Mutating a minibinder against a SocA-like Panacea domain

The target, an antitoxin SocA-like Panacea domain-containing protein from Bacillales: MASVYDVAKYFISLSEPETDREITHLKLQKLVYYAHAWHIAAYDGDPLVEDDNIEAWIHGPVFPRLYREYRHYGYSQINYSEDLIGNINALHHNEIDIIHVVWEIYGEFSGKYLENLTHTEEPWINAREGHDNFDYGNNVITNDDLLHYYGPLFAQMI

The starting binder, 80 residues long: SKKELREELEKELKRLEKLAEEYQKILKELKKELEKTGSFFFPSDPNYNPELSEEIDKAVYALYDTMFEMEEVEEELKKL

Co-folded model of the target and the binder:
Amino acid sequence: MASVYDVAKYFISLSEPETDREITHLKLQKLVYYAHAWHIAAYDGDPLVEDDNIEAWIHGPVFPRLYREYRHYGYSQINYSEDLIGNINALHHNEIDIIHVVWEIYGEFSGKYLENLTHTEEPWINAREGHDNFDYGNNVITNDDLLHYYGPLFAQMI
Amino acid sequence: SKKELREELEKELKRLEKLAEEYQKILKELKKELEKTGSFFFPSDPNYNPELSEEIDKAVYALYDTMFEMEEVEEELKKL
């Protein structure tokens, strides 16, 4: 398991500024979400992120601690800096492997595209049950919710 | 004093509650505008309005920031 900040910093280190592979705050949230979800699927329910929860916001799944750290970027591109919170050297090989797979699959898409994708998937839909898409809500998406949805999908791919 | 800090925090909580209500109202109005124009979040849609999309995103973040500040104030009140 890893800190949400370590995972996020690693994604930013992979980013390619001023291209389709730039990272904004919204995109960062979705990349870390998919890394956490696919890690659970690939490693029999073992979570990637240890120090944050996932909440079902209007904008899709969000890690609240990560949000607090990166909200000051607004819509701006985030550039890699050694001064960013987190330690990329704390990540284990299997965690790095998942991050790279997620980056390959999702890294070319905008944060808005990825947000819309999460809106079509059961973990977010079920956590939003009873809410209009524009109603405030912050229900937790659990690791079991993620295993239930992404586990069978991962099994089909292998 | 604790009493003065408590009163200040309670006043701030009420301010934040009103602000959250204002942002929720703004979102309801922006939703109506989205529905009226047929604009969507997808840039590929023929009626996509990037300015409206940006206004919605700003209001959503402002609402969630306000809710976070309310939670922080509530936690400080619990410590008193």
């Amino acid at each position: 398991m890893a800190s949400v900040y370590d995972v996020a910093k690693y994604f930013i280190s992979l980013s390619e500024p001023e291209t389709d592979r730039e990272i904004t705050h919204l995109k960062l949230q979705k990349l870390v979400y998919y890394a956490h979800a696919w890690h659970i699927a690939a490693y029999d329910g073992d979570p990637l992120v240890e120090d944050d929860n996932i909440e079902a916001w209007i904008h899709g799944p969000v890690f609240p601690r990560l949000y607090r750290e990166y909200r000051h970027y607004g819509y701006s591109q985030i550039n890699y800096s050694e001064d960013l919170i987190g330690n990329i050297n704390a990540l284990h090989h299997n965690e790095i492997d998942i991050i790279h797979v997620v980056w390959e699959i999702y890294g070319e898409f905008s944060g808005k595209y990825l947000e819309n994708l999460t809106h079509t998937e059961e973990p977010w839909i079920n956590a939003r049950e009873g809410h209009d898409n524009f109603d405030y809500g912050n229900n937790v998406i659990t690791n079991d919710d993620l295993l239930h949805y992404y586990g069978p999908l991962f099994a089909q791919m292998i | 004093s604790k009493k003065e800090l408590r009163e200040e925090l309670e006043k701030e909580l009420k301010r934040l509650e009103k602000l959250a209500e204002e942002y929720q109202k703004i979102l309801k109005e922006l939703k109506k505008e989205l529905e009226k124009t047929g604009s969507f979040f997808f840039p590929s849609d023929p009626n996509y309005n990037p300015e409206l999309s940006e206004e919605i995103d700003k209001a959503v973040y402002a609402l969630y920031d306000t809710m976070f500040e309310m939670e922080e104030v509530e936690e400080e009140l619990k410590k008193l």

The site combined target loops, carrying W57, I58, H59, Y75, F134 and Y136, with helices carrying Y67, R68, R71 and K112. The binder's second helix supplied most of the contacts, helped by its first helix and the connecting loop. All structures and binding changes here were computed, not measured. Each candidate was made by mutating the running best and was then compared with it.

For the F42M and E72N variant, predicted binding persisted essentially unchanged. In the binder's loop, M42 kept contact with target N116 and added Y113, while N72 in the second helix gave up a salt bridge to target R68. Gains and losses may have cancelled, and the starting design stayed.

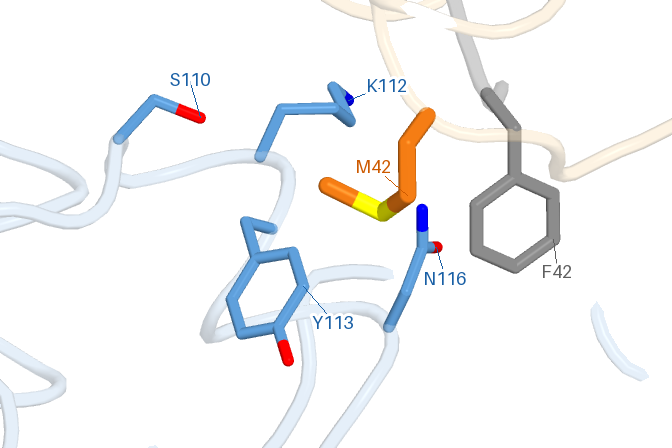
F42M near target Y113 and N116, with the old side chain gray, the new one orange and target residues blue. Only one of the repeated predictions is pictured each time, with dashes for its possible hydrogen bonds; the text follows the consensus of the predictions, so the two can differ.

Scoring of Y61N with Y64I placed the candidate far below the running best. In the second helix, Y61 had rested against target H59, Y67 and Y75, and Y64 against W57, I58, Y136 and G137. The model could not place the variant reliably, so its new contacts were unknown.

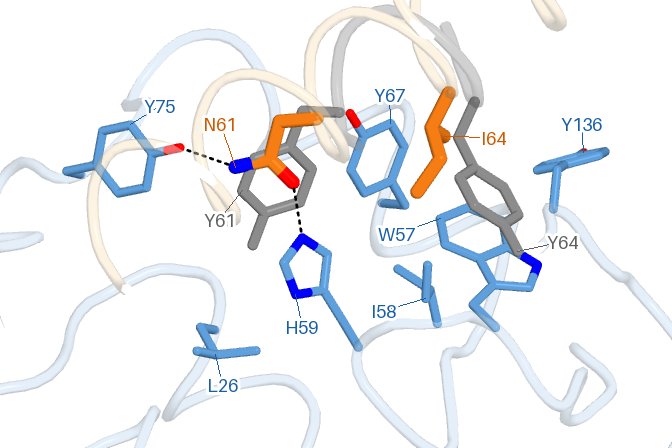
Y61N and Y64I near target W57, I58, H59 and Y75.

With Y61D and Y64E in place, the binder was predicted to outbind the running best, and both were kept. D61 traded some of the tyrosine's packing for hydrogen bonds to target H59 and Y75. E64 lay along target W57, I58 and H59, hydrogen bonding to the backbone of the latter two. Well-placed carboxylates, which are good hydrogen-bond acceptors, apparently suited this patch better than rings, though neither mutation could be credited alone.

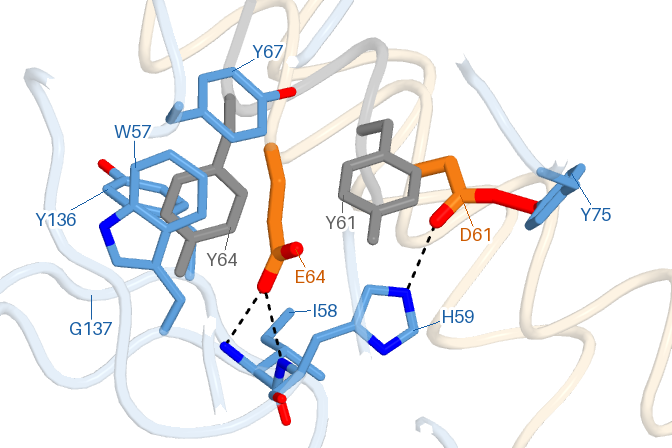
Y61D and Y64E near target I58, H59 and Y75.

Applied to this binder, D57R with E64R was predicted to be severely detrimental. D57, also in the second helix, had formed a salt bridge with target K112, and E64 had held the target's loop backbone. No dependable binding arrangement emerged, plausibly because arginine's positive side chain could take over neither role.

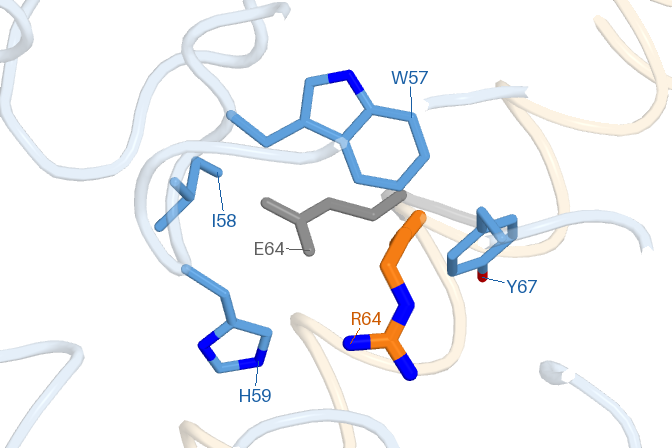
E64R, laid onto the earlier design's pose, near target W57, I58 and H59.

For the F41W variant, predicted binding improved, and the mutation was carried forward. In the running best, the loop residue F41 had touched target K112, whereas W41 also reached H119 and F134. The larger ring probably bridged these residues more fully, outweighing a lost contact between binder E64 and target I58.

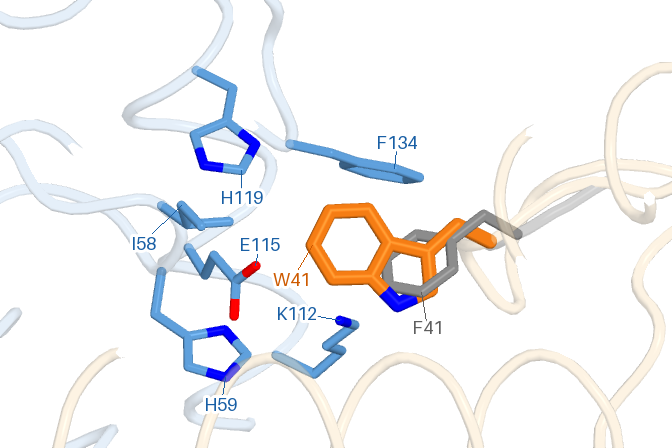
F41W near target K112, H119 and F134.

Scoring of D45Y with E71N placed the candidate above the running best, which it replaced. In the loop, Y45 only grazed target N116, where D45 had made no lasting contact. In the second helix, E71 had hydrogen bonded to target Y136 and N138 but sat near the like-charged E55, and N71 had no lasting contacts. Relief of repulsion was one possibility, but the contacts did not clearly explain the gain.

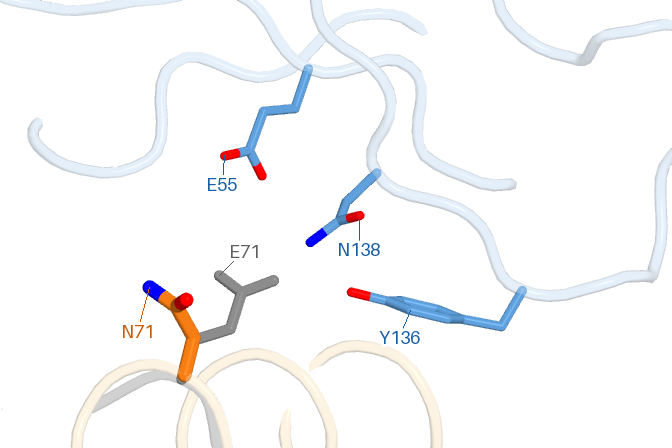
E71N near target E55, Y136 and N138.

With L34E and D57R in place, the binder was predicted to underperform the running best by a wide margin. L34, in the first helix, had leaned on target F134, a hydrophobic contact that glutamate did not retain. R57 found target Y75 but lost the salt bridge to K112. Either loss could have been responsible.

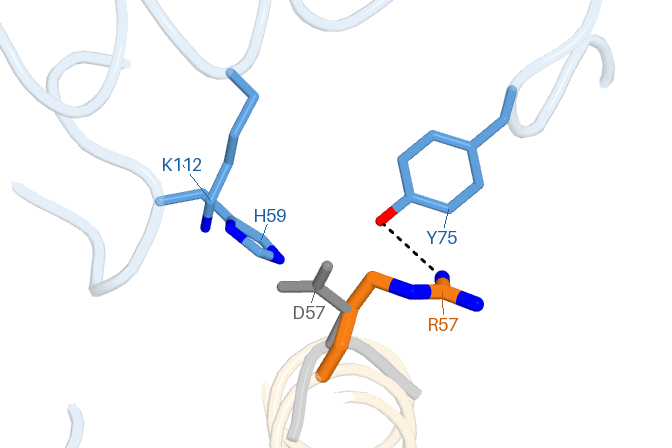
D57R near target H59, Y75 and K112.

Applied to this binder, K28E with E64Q was predicted to be detrimental. In the first helix, K28 had brushed target D135, and E28 put a like charge beside it. Q64 kept the backbone hydrogen bonds but no longer nestled against target I58. Repulsion at D135, weaker hydrogen bonding by a neutral amide, or both could have accounted for the decline.

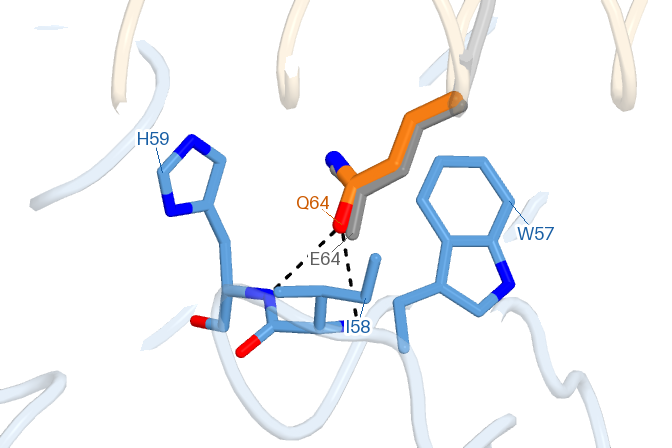
E64Q near target W57, I58 and H59.

For the D57G and F68Y variant, predicted binding deteriorated sharply. Glycine removed the salt bridge to target K112 and may also have loosened the second helix. Further along that helix, Y68 kept phenylalanine's contacts with target W57, Y67, R68 and R71 but lost P64. Suspicion again fell on position 57, without isolating it.

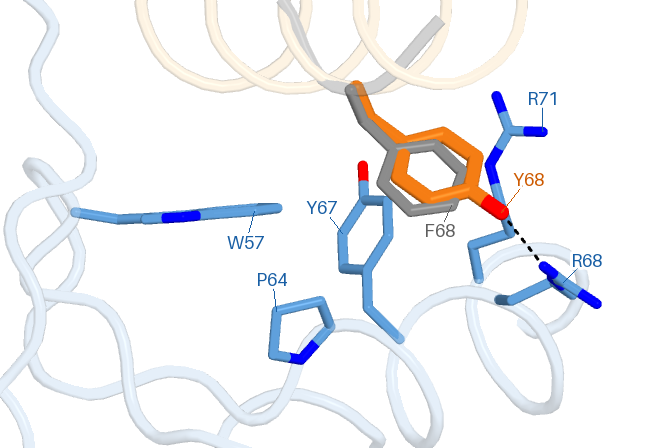
F68Y near target W57, P64, Y67, R68 and R71.

Scoring of V60A with F68S placed the candidate below the running best. A60, in the second helix, still touched target I58 and H59, but of the phenylalanine's partners S68 retained only Y67. The smaller side chains probably left the interface underfilled, despite new contacts from binder D65 and E72.

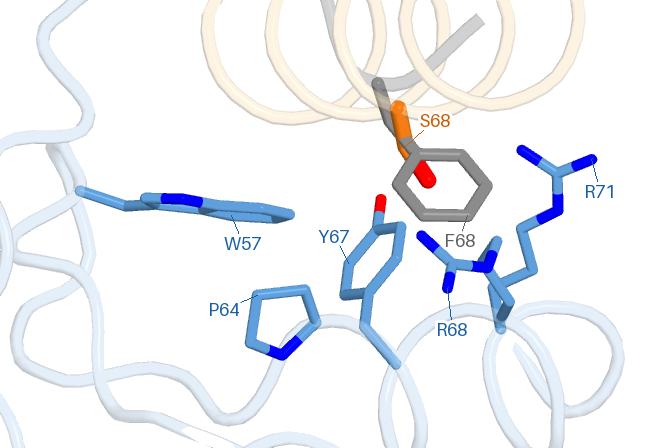
F68S near target W57, P64, Y67, R68 and R71.

With M67F in place, the binder was predicted to match the running best, which stayed. Both side chains lay against target Y136 from the second helix, suggesting that this spot accepted either a flexible hydrophobic chain or a ring.

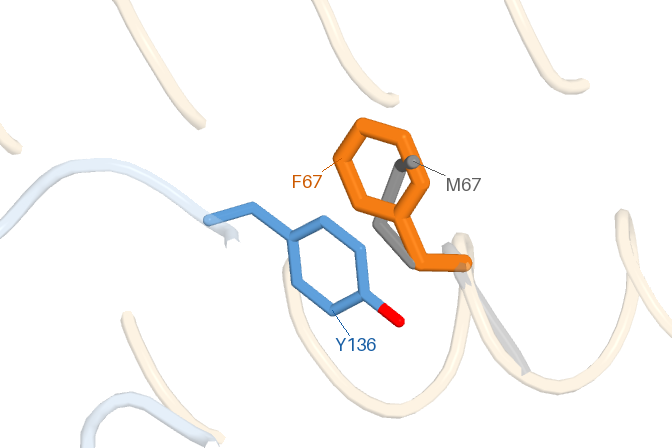
M67F beside target Y136.

Applied to this binder, S44E was predicted to be beneficial, and it was kept. The loop serine had only skimmed target N116, whereas glutamate lay against Y113. Target K112 also gained hydrogen bonds from the binder's W41 backbone and S53, although W41 lost a contact with target H59. The benefit may have come from the whole loop settling differently.

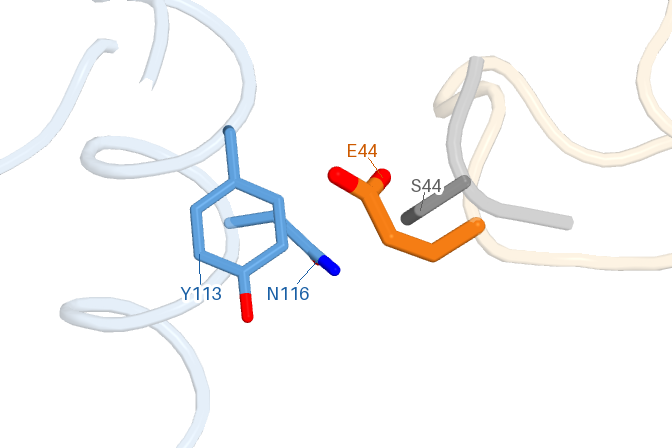
S44E near target Y113 and N116.

For the M70I variant, predicted binding held about steady, and the mutation was not adopted. Neither side chain at this second-helix position made a lasting contact with the target.

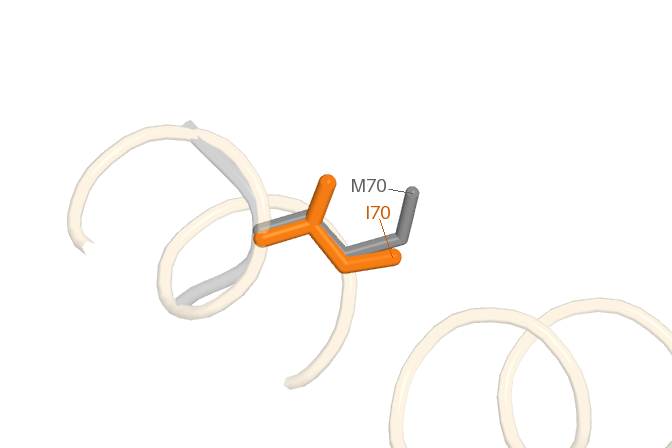
M70I, with no target residue close enough to be drawn.

Scoring of M67F with N71D placed the candidate level with the running best, which stayed. F67 again met target Y136. N71 had lightly touched target Y136 and N138, while D71 brought a negative charge back near E55. The lack of a penalty weakened the idea that removing this charge explained the earlier gain.

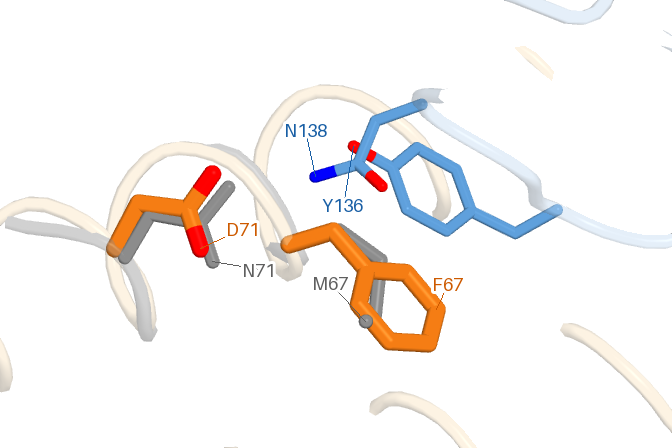
M67F and N71D near target Y136 and N138.

With Q24R and N47G in place, the binder was predicted to match the running best, and neither was kept. In the first helix, R24 lost glutamine's hydrogen bonds to the backbone of target F134 and Y136, while loop position 47 stayed out of contact. Those bonds seemed dispensable, unless a new contact between binder E64 and target Y136 compensated.

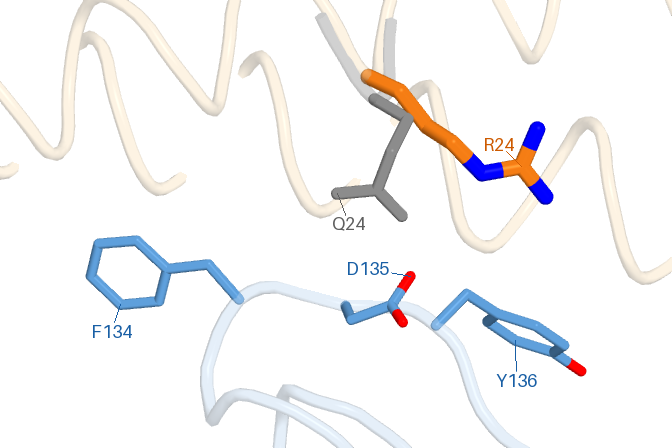
Q24R near target F134, D135 and Y136.

Applied to this binder, V73I was predicted to be neutral and was set aside. This second-helix position had no lasting target contact before or after, so the extra carbon probably had little to act on.

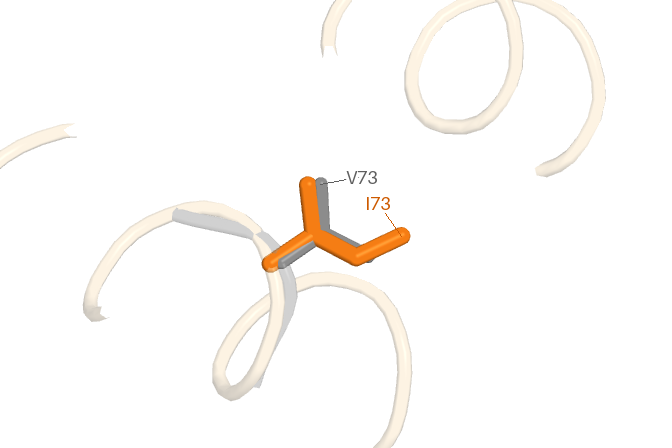
V73I, with no target residue close enough to be drawn.

For the Y45W and F68W variant, predicted binding deteriorated. W45 gained a hydrogen bond to target N116, and W68 kept phenylalanine's partners while adding one to the backbone of target P64. However, binder S53 lost its hydrogen bond to target K112, and binder E69 its salt bridge to target R71. The bulkier rings may have shifted the binder at the expense of these links.

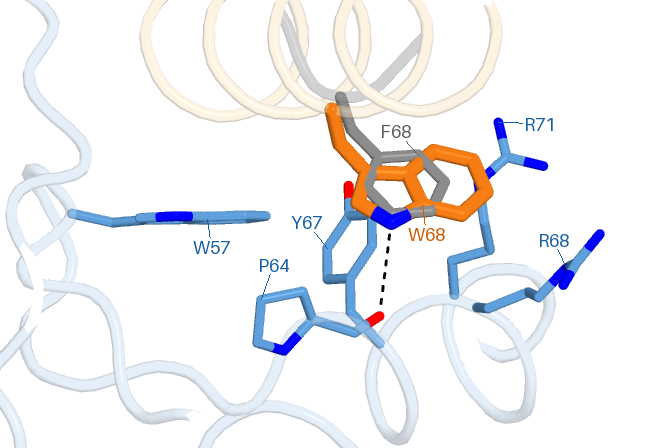
F68W near target W57, P64, Y67, R68 and R71.

Scoring of E44P placed it below the running best. Proline touched target Y113 just as glutamate had, and binder F68 regained target P64, so the contacts did not explain the decline. Proline may have constrained the loop, or glutamate's charge may have been useful near target K112.

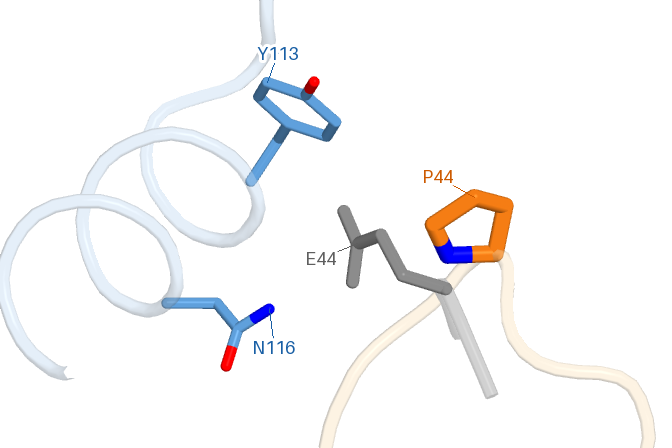
E44P near target Y113 and N116.

The overall best design carried F41W, S44E, D45Y, Y61D, Y64E and E71N. It was predicted to bind far better than the start, with a confidently modelled interface.

Its sequence: SKKELREELEKELKRLEKLAEEYQKILKELKKELEKTGSFWFPEYPNYNPELSEEIDKAVDALEDTMFEMNEVEEELKKL

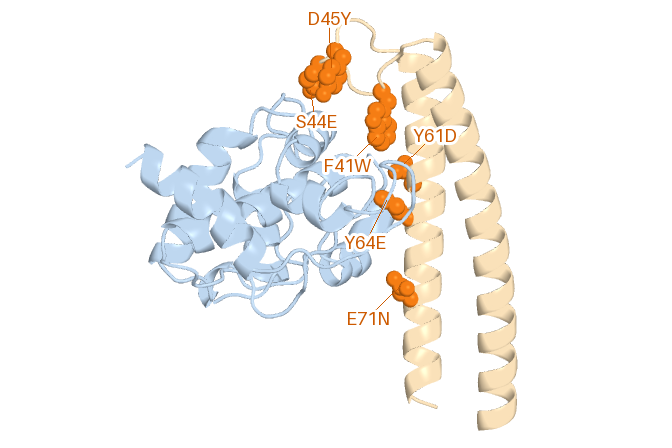
The final complex, with the target pale blue, the binder pale orange and side chains that differ from the start as orange spheres.

The predictions favored an acidic face on the binder's second helix: D57 paired with target K112, D61 hydrogen bonded to target H59 and Y75, and E64 held the backbone of target I58 and H59. Binder D65, E69 and E72 added salt bridges to target R71 and R68. Hydrophobic groups flanked this face, with binder F68 against target W57 and Y67, binder V60 against target I58 and H59, and binder L34 against target F134. In the binder's loop, single mutations supported tryptophan at 41 and glutamate at 44, while positions 67, 70 and 73 tolerated the hydrophobic swaps tried.

The predictions argued against proline at binder position 44. They also disfavored replacing the binder's D57, E64 or F68, or placing acids at its positions 28 and 34, although those warnings all rested on paired mutations.